The starting design was a 75-residue minibinder that sat against a DUF4406 domain-containing protein from an uncultured Campylobacter species, using its second and third helices.

Target sequence: MSSHTYIPRIYICSPYTAVASRREARRIAIRALEEADEFFDSKGLAVELFSPVLANSVQYADRSYDEIMKICFMQIDTCGEIFIPSAKTCDLSLIAGSKGIGLEIEYATARGYKIHNYEALRREKFHQNLKGEKK

Starting binder: DPGWRIVERLIRRAVKKAVPEVPDDVLDEVVELAREVYEAAKGKGTPEEIASNQKNFWIHFVRQFLEQERERRGQ

Predicted complex (target, then binder):
Amino acid sequence: MSSHTYIPRIYICSPYTAVASRREARRIAIRALEEADEFFDSKGLAVELFSPVLANSVQYADRSYDEIMKICFMQIDTCGEIFIPSAKTCDLSLIAGSKGIGLEIEYATARGYKIHNYEALRREKFHQNLKGEKK
Amino acid sequence: DPGWRIVERLIRRAVKKAVPEVPDDVLDEVVELAREVYEAAKGKGTPEEIASNQKNFWIHFVRQFLEQERERRGQ
């Protein structure tokens, strides 16, 4: 493995507004960081993980949704890569149904930023990973 | 369920528009999962809002799946 002076910083998406409480959103964000850590470690990649939910929670209390999303977009710009957790982190409905995560995907896509996701290498793994169980 | 029929139609339309090459079986699998997301969210927003919140996730998911399949087959 090559040594680098630069370590990529990865913005870790996780649900916030759809979650029942701030405490639960923080717990899910920690689980998203754990999933991302396992993901990048399995690939042998040294990265810095950044959770907007954990980093920004103080600012969220006093800002509108639009202001919060602008802060998140600036943070995505400083990272240049994002990670979207799977059903390992929380129920897929909280991830796939999240307006905020959808906007983060749109933002990163428009700028050509790398978007990491769990792998769906085969249709069987595809179903298992997305549902968290067989049928 | 008339709410689900709206969401299903909107998701299929959004994915096909963004990824015209999506195989029918992949789109059907996405729709099956999108229904689970709909069931968790119904009653908390209009069907149109529920579909809108999901569409970017599924478009990205389909693109990544197809890209990974091409890479796996090509090397």

All the structures and effects on binding described here were computed, not measured.

Helix 3 made most of the interface. Its Phe57 nestled among target Ile84, Leu92, Ile95, Ala96 and Ile105, while its Asn56 hydrogen-bonded to the backbone of target Gly102. Binder His60 lay against target Ile105 and Ile115. Further along, binder Glu29, Val30, Phe61 and Phe65 gathered around target Phe126.

## Mutant 1: L33V

L33V shortened a helix 2 leucine that rested on target Leu130. The variant showed better predicted binding and became the best design so far. Valine still touched Leu130, so the contacts did not explain the gain.

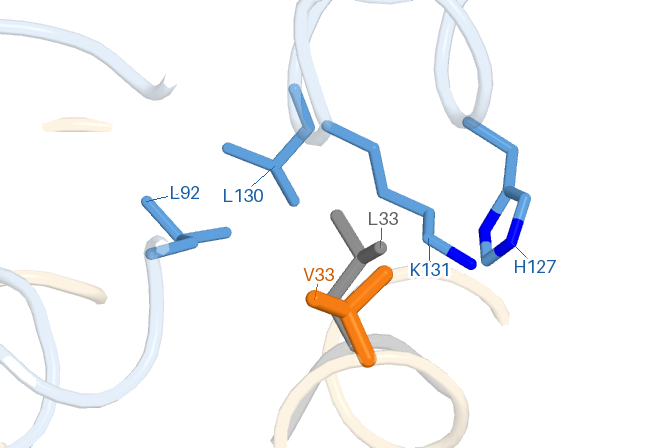
L33V, with the old side chain in gray, the new one in orange, and target Leu92, His127, Leu130 and Lys131 in blue. Here and below, any dashes link polar atoms that lie close in one sampled model; the discussion ignores those that don't recur across predictions.

## Mutant 2: N53L and R72E

On helix 3, Asn53 lay against target Lys99 and Arg72 grazed target Arg122. As a result of N53L and R72E, predicted affinity decreased sharply. Leu53 kept the Lys99 contact, and Glu72 formed a salt bridge with target Arg123. Despite some new packing nearby, binder His60 lost a hydrogen bond to target Asn117, and binder Asn56 left target Ile105. Those losses may have outweighed the gains, though neither edit could be blamed individually.

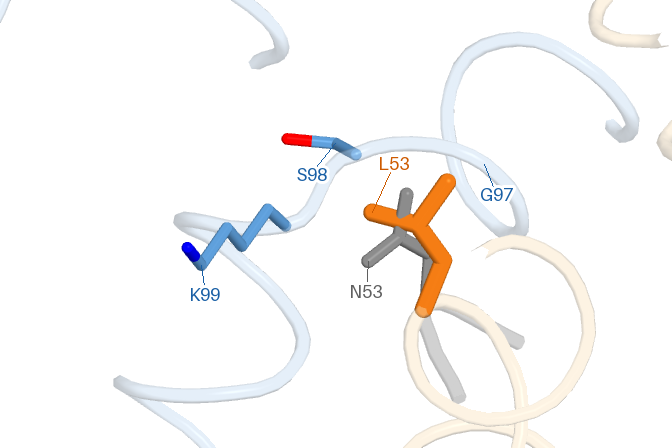
N53L beside target Gly97, Ser98 and Lys99.

## Mutant 3: E36Q

Glu36, on helix 2, made a salt bridge with target Lys131. With E36Q, the binder ended up binding worse in the prediction. Glutamine, similar in size but neutral, found no lasting partner, suggesting that the charge was what mattered.

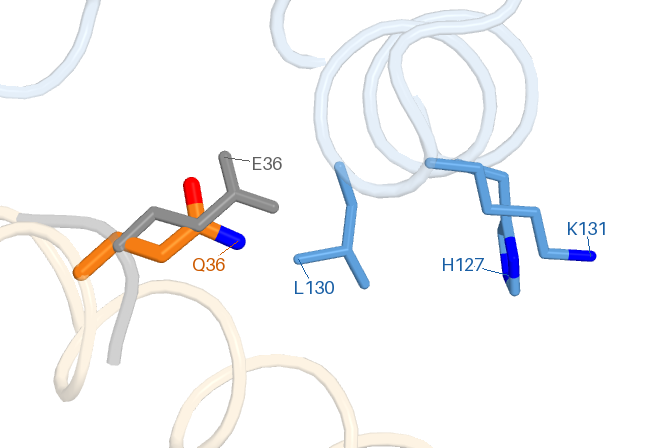
E36Q with target His127, Leu130 and Lys131.

## Mutant 4: N53Q and E69K

Both edits fell on helix 3, where Asn53 met target Lys99 and Glu69 skimmed target Arg122 and Arg123. Adding N53Q and E69K was expected to make binding much weaker. Gln53 still reached Lys99 and Lys69 had no stable contact, but the binder shifted, again separating its Asn56 from target Ile105 and breaking its His60 bond to target Asn117. Either the longer amide or a positive charge near the arginines could have displaced it.

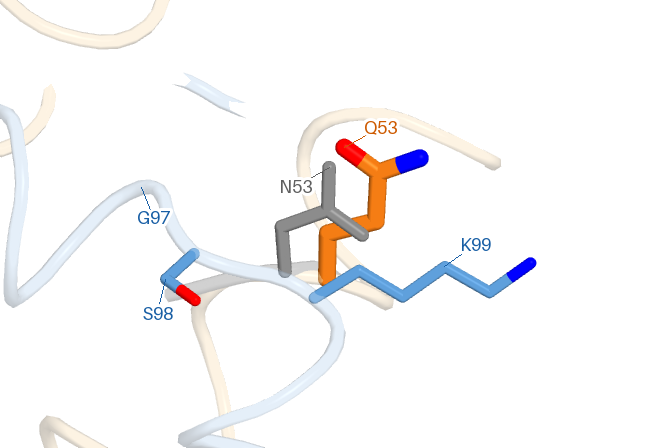
N53Q beside target Gly97, Ser98 and Lys99.

## Mutant 5: P23I and V26F

Binder Pro23, in a loop, brushed target Arg123, while Val26 on helix 2 lightly touched target Arg123 and Phe126. The binder was modified through P23I and V26F, and its computed affinity fell. Neither new side chain settled on the target. The contacts said little about why; losing the proline's rigidity or crowding the helix may have contributed.

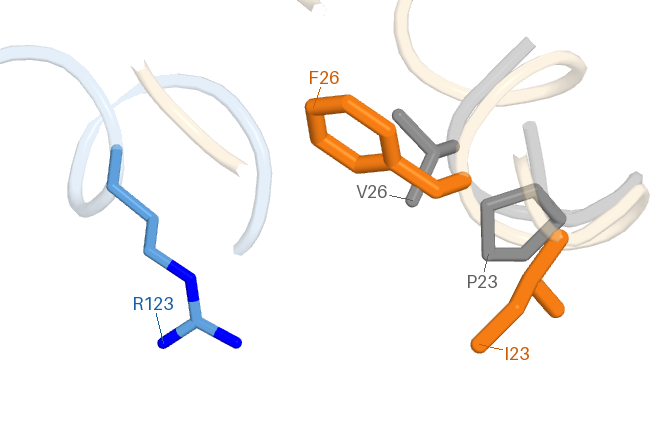
V26F and P23I with target Arg123.

## Mutant 6: N56R

Asn56, on helix 3, hydrogen-bonded to the backbone of target Gly102 and lay against both that glycine and target Ile105. Given N56R, the binder was predicted to bind far worse. Arginine touched target Gly102 and Leu103 and made a salt bridge with target Glu106, but the backbone bond disappeared, the binder moved, and its His60 lost the bond to target Asn117. A short amide probably suited the close approach that a glycine allows.

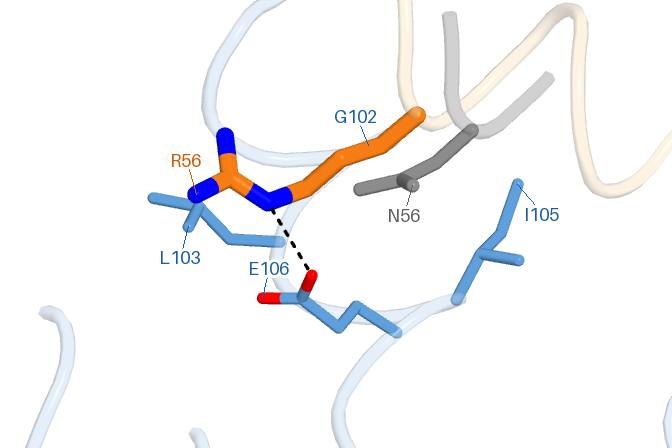
N56R with target Gly102, Leu103, Ile105 and Glu106.

## Mutant 7: E29D and F57D

Glu29 on helix 2 leaned on target Phe126, and Phe57 on helix 3 sat among target Ile84, Ile95, Ala96 and Ile105. The variant with E29D and F57D showed far poorer predicted binding, and could not be placed reliably on the target. Putting a carboxylate into a hydrophobic pocket seemed the likelier cause, since it would shed water with no countercharge to meet, but the edits were not separated.

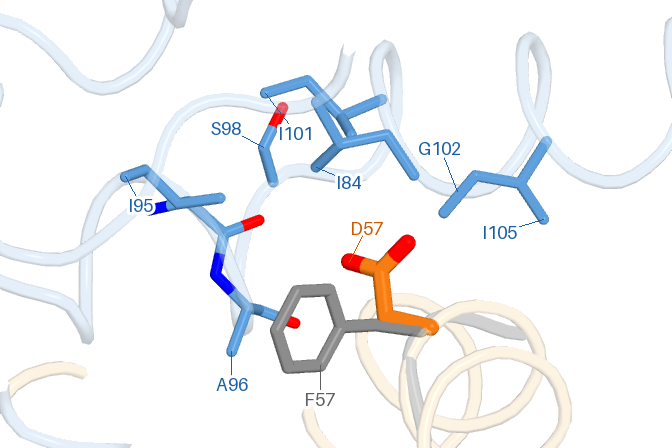
F57D laid onto the earlier design's pose, with target residues including Ile84, Ile95, Ala96 and Ile105.

## Mutant 8: D25Q

Asp25, on helix 2, formed a salt bridge with target Arg123. As a result of D25Q, modelled affinity decreased. The glutamine only grazed target Asn129. As at binder position 36, the loss of a charge pair probably accounted for the drop.

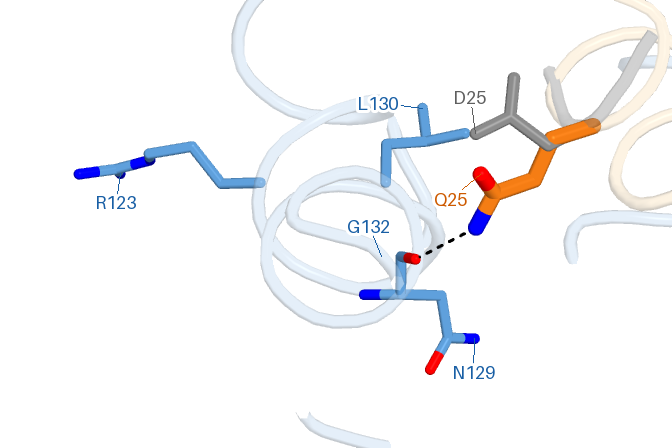
D25Q with target Arg123, Asn129, Leu130 and Gly132.

## Mutant 9: Q54N and F57L

On helix 3, Gln54 just reached target Ala96 and Gly97, beside the hydrophobic pocket that held binder Phe57. With Q54N and F57L, the binder ended up much weaker by prediction, and no convincing binding arrangement emerged. Leucine may have been too small or the wrong shape to replace the ring, although shortening Gln54 could also have been responsible.

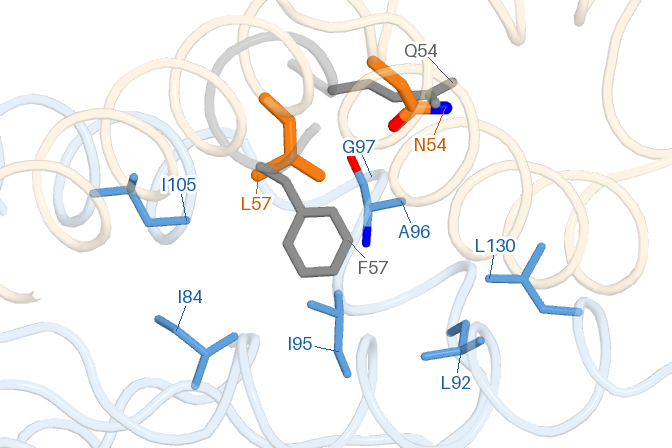
F57L and Q54N with target residues including Ile84, Ile95, Ala96, Gly97 and Ile105.

## Mutant 10: Q54K

Here binder Gln54, with its light touch on target Ala96 and Gly97, was changed alone. Adding Q54K was predicted to weaken binding greatly. The complex was too uncertain to read new contacts from. A positive charge may have been poorly accommodated so near the hydrophobic pocket.

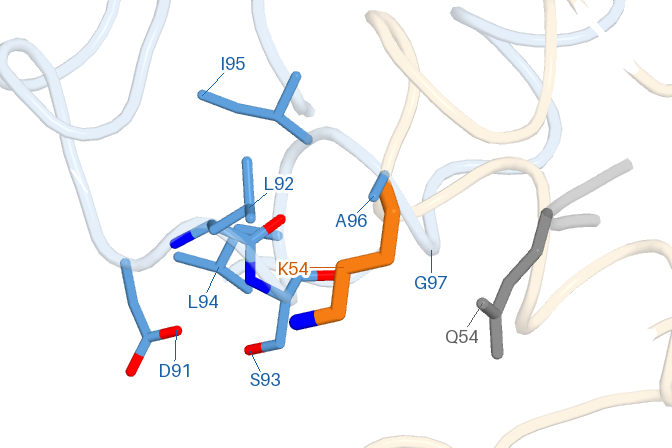
Q54K laid onto the earlier design's pose, alongside target Asp91 through Gly97.

## Mutant 11: Q54W

Through Q54W, the same glutamine facing target Ala96 and Gly97 became a bulky aromatic residue. Computed affinity fell steeply, and again the binder had no dependable placement. Since both lysine and tryptophan fared badly, charge alone could not explain this position. Perhaps the site needed glutamine's particular size and polarity, though its sparse contacts gave little sign of that.

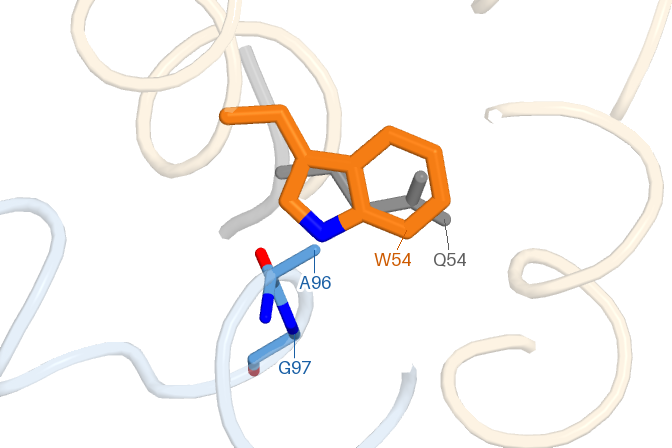
Q54W with target Ala96 and Gly97.

## Mutant 12: F57Y and F61Q

On helix 3, Phe57 occupied the hydrophobic pocket and Phe61 rested on target Phe126 and Leu130. Given F57Y and F61Q, the binder was expected to bind better, and both edits joined L33V in the best design so far.

Tyr57 kept the contacts with target Ile84, Ile95, Ala96 and Ile105. Gln61 hydrogen-bonded to the backbone of target Ala120 and lay against target Leu121, which binder Val30 and Phe65 now touched as well. Binder Arg72 came close to target Arg122, a potentially repulsive pairing. The new bond and the packing around Leu121 plausibly drove the gain, but neither edit was tested alone.

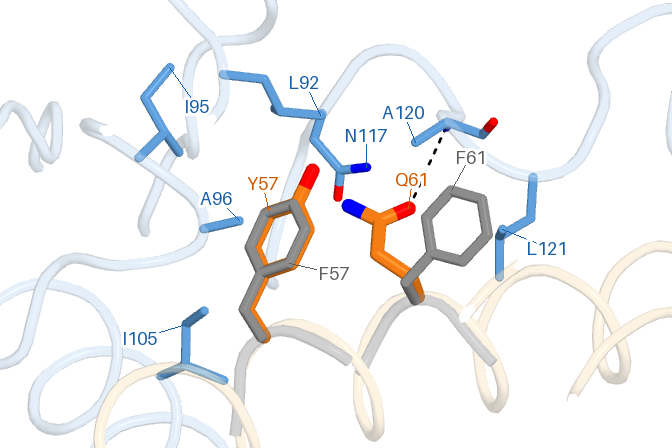
F57Y and F61Q with target residues including Ile95, Ala96, Ile105, Ala120 and Leu121.

## Mutant 13: E29F and N53Q

Glu29 on helix 2 now made a salt bridge with target Arg123 and touched target Phe126, while Asn53 on helix 3 still met target Lys99. The variant carrying E29F and N53Q showed much poorer predicted binding. Phe29 traded the salt bridge for packing against target Leu121, Lys125 and Phe126, and Gln53 stayed on Lys99. Binder Gln64 and Gln68 lost their hydrogen bonds to target Asn117 and Glu119, respectively. The polar losses were probably costly, and N53Q had also featured in an earlier large drop.

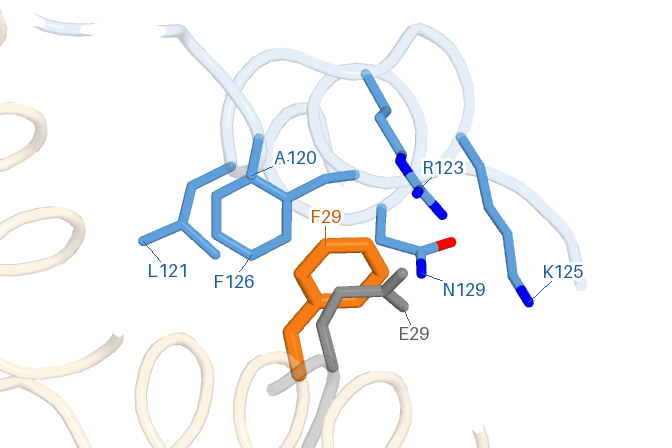
E29F with target residues including Leu121, Arg123, Lys125 and Phe126.

## Mutant 14: N53E and Q64V

Along helix 3, Asn53 contacted target Lys99 and Gln64 hydrogen-bonded to target Asn117. Following N53E and Q64V, predicted affinity decreased. Glu53 lay against Lys99 without forming a salt bridge, Val64 scarcely reached Asn117, and binder Gln68 lost its bond to target Glu119. The missing hydrogen bonds offered one explanation, although every mutant that replaced Asn53 had lost ground.

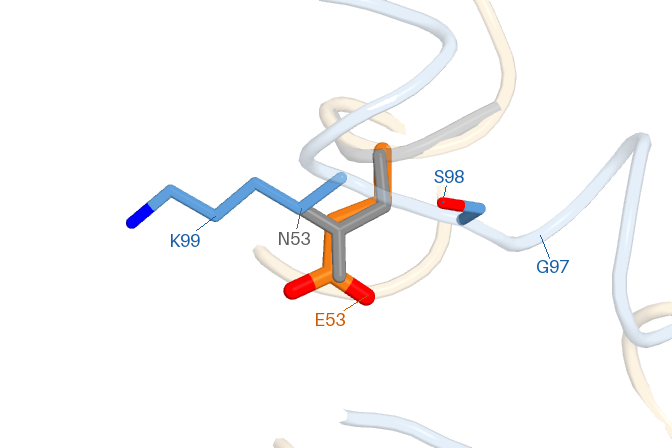
N53E beside target Gly97, Ser98 and Lys99.

## Mutant 15: R63K

Arg63, on helix 3, made only glancing contact with target Thr109. With R63K, the modelled binder ended up binding about as well as before, and the edit was not kept. Lysine had no regular partner on the target. Presumably a charge-preserving swap at the rim disturbed little.

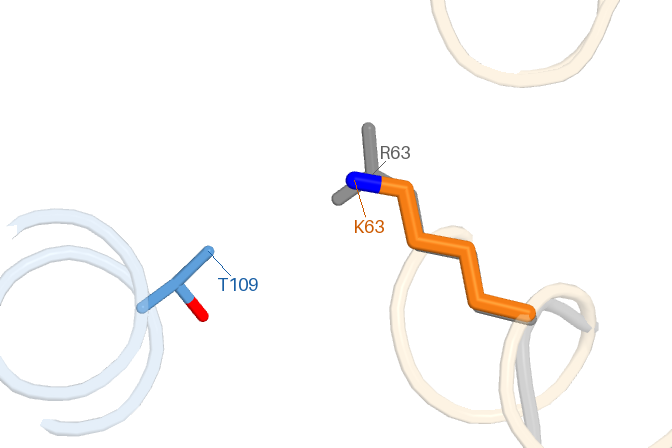
R63K with target Thr109.

## Mutant 16: Q64Y and Q68E

Gln64 and Gln68, on helix 3, hydrogen-bonded to target Asn117 and Glu119, respectively. Adding Q64Y and Q68E made little difference to predicted binding, so the best design so far stood. Tyr64 bonded to the backbone of Asn117 and lay against both target residues, and binder His60 picked up target Ile105. Glu68 disengaged, perhaps repelled by Glu119. The gains and losses may have cancelled.

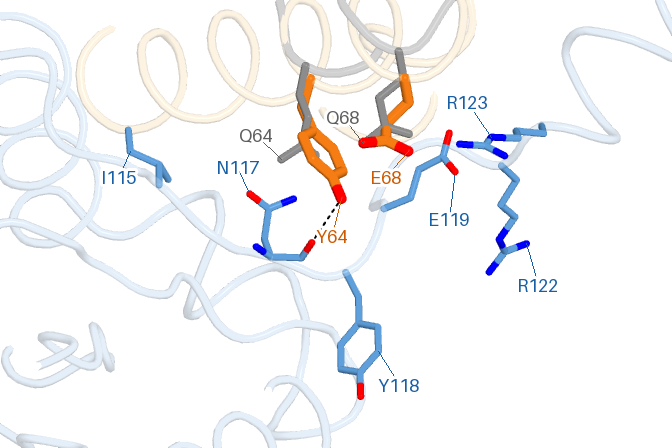
Q64Y and Q68E with target residues including Asn117, Tyr118, Glu119 and Arg122.

## Mutant 17: Q68M and E69A

On helix 3, Gln68 both touched and hydrogen-bonded to target Glu119, while Glu69 brushed target Arg122. The binder was modified through Q68M and E69A, and its computed affinity held about steady; neither edit was carried forward. Met68 kept the packing without the bond, Ala69 made no lasting contact, and binder Glu29 moved its packing from target Phe126 to Leu121. The hydrogen bond at position 68 therefore seemed dispensable.

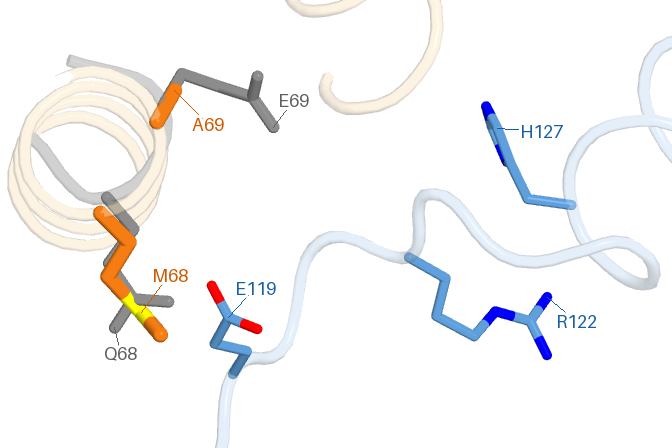
Q68M and E69A with target Glu119, Arg122 and His127.

## The best design and what the target wants

The best design overall was mutant 12, carrying L33V, F57Y and F61Q. It was predicted to bind far better than the start, with a confidently modelled interface.

Final binder: DPGWRIVERLIRRAVKKAVPEVPDDVLDEVVEVAREVYEAAKGKGTPEEIASNQKNYWIHQVRQFLEQERERRGQ

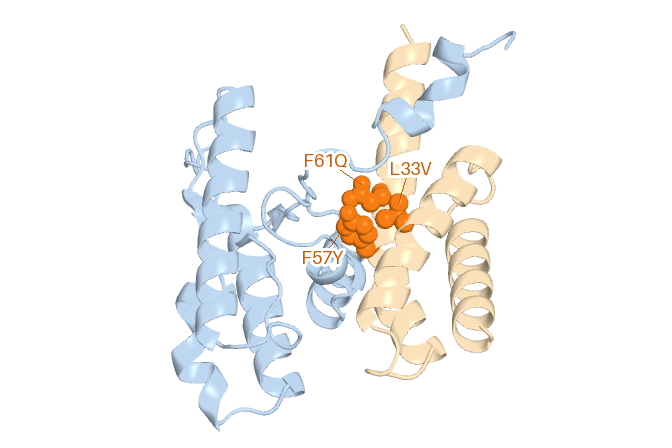
The whole final complex, with the target in pale blue, the binder in pale orange, and side chains that differ from the start as orange spheres.

The predictions favored an interface carried by binder helix 3, with an aromatic ring at position 57 against target Ile84, Ile95, Ala96 and Ile105. Around that ring they preferred neutral amides: Gln54, Asn56 for the backbone of target Gly102, and probably Asn53, though it was never changed alone. Further along, the favored design used His60 and Gln64 to bond to target Asn117, Gln61 to reach the backbone of target Ala120, and Val30 and Phe65 to cover target Leu121.

On helix 2, the predictions favored valine over leucine at 33, and acidic side chains at 25, 36 and possibly 29, facing the target's basic residues. Binder positions 63, 64, 68 and 69 accepted some substitutions. The changes to avoid, by these predictions, were lysine or tryptophan at 54, arginine at 56 and probably loss of the ring at 57. A new salt bridge did not appear to compensate for disturbing the central hydrogen bonds.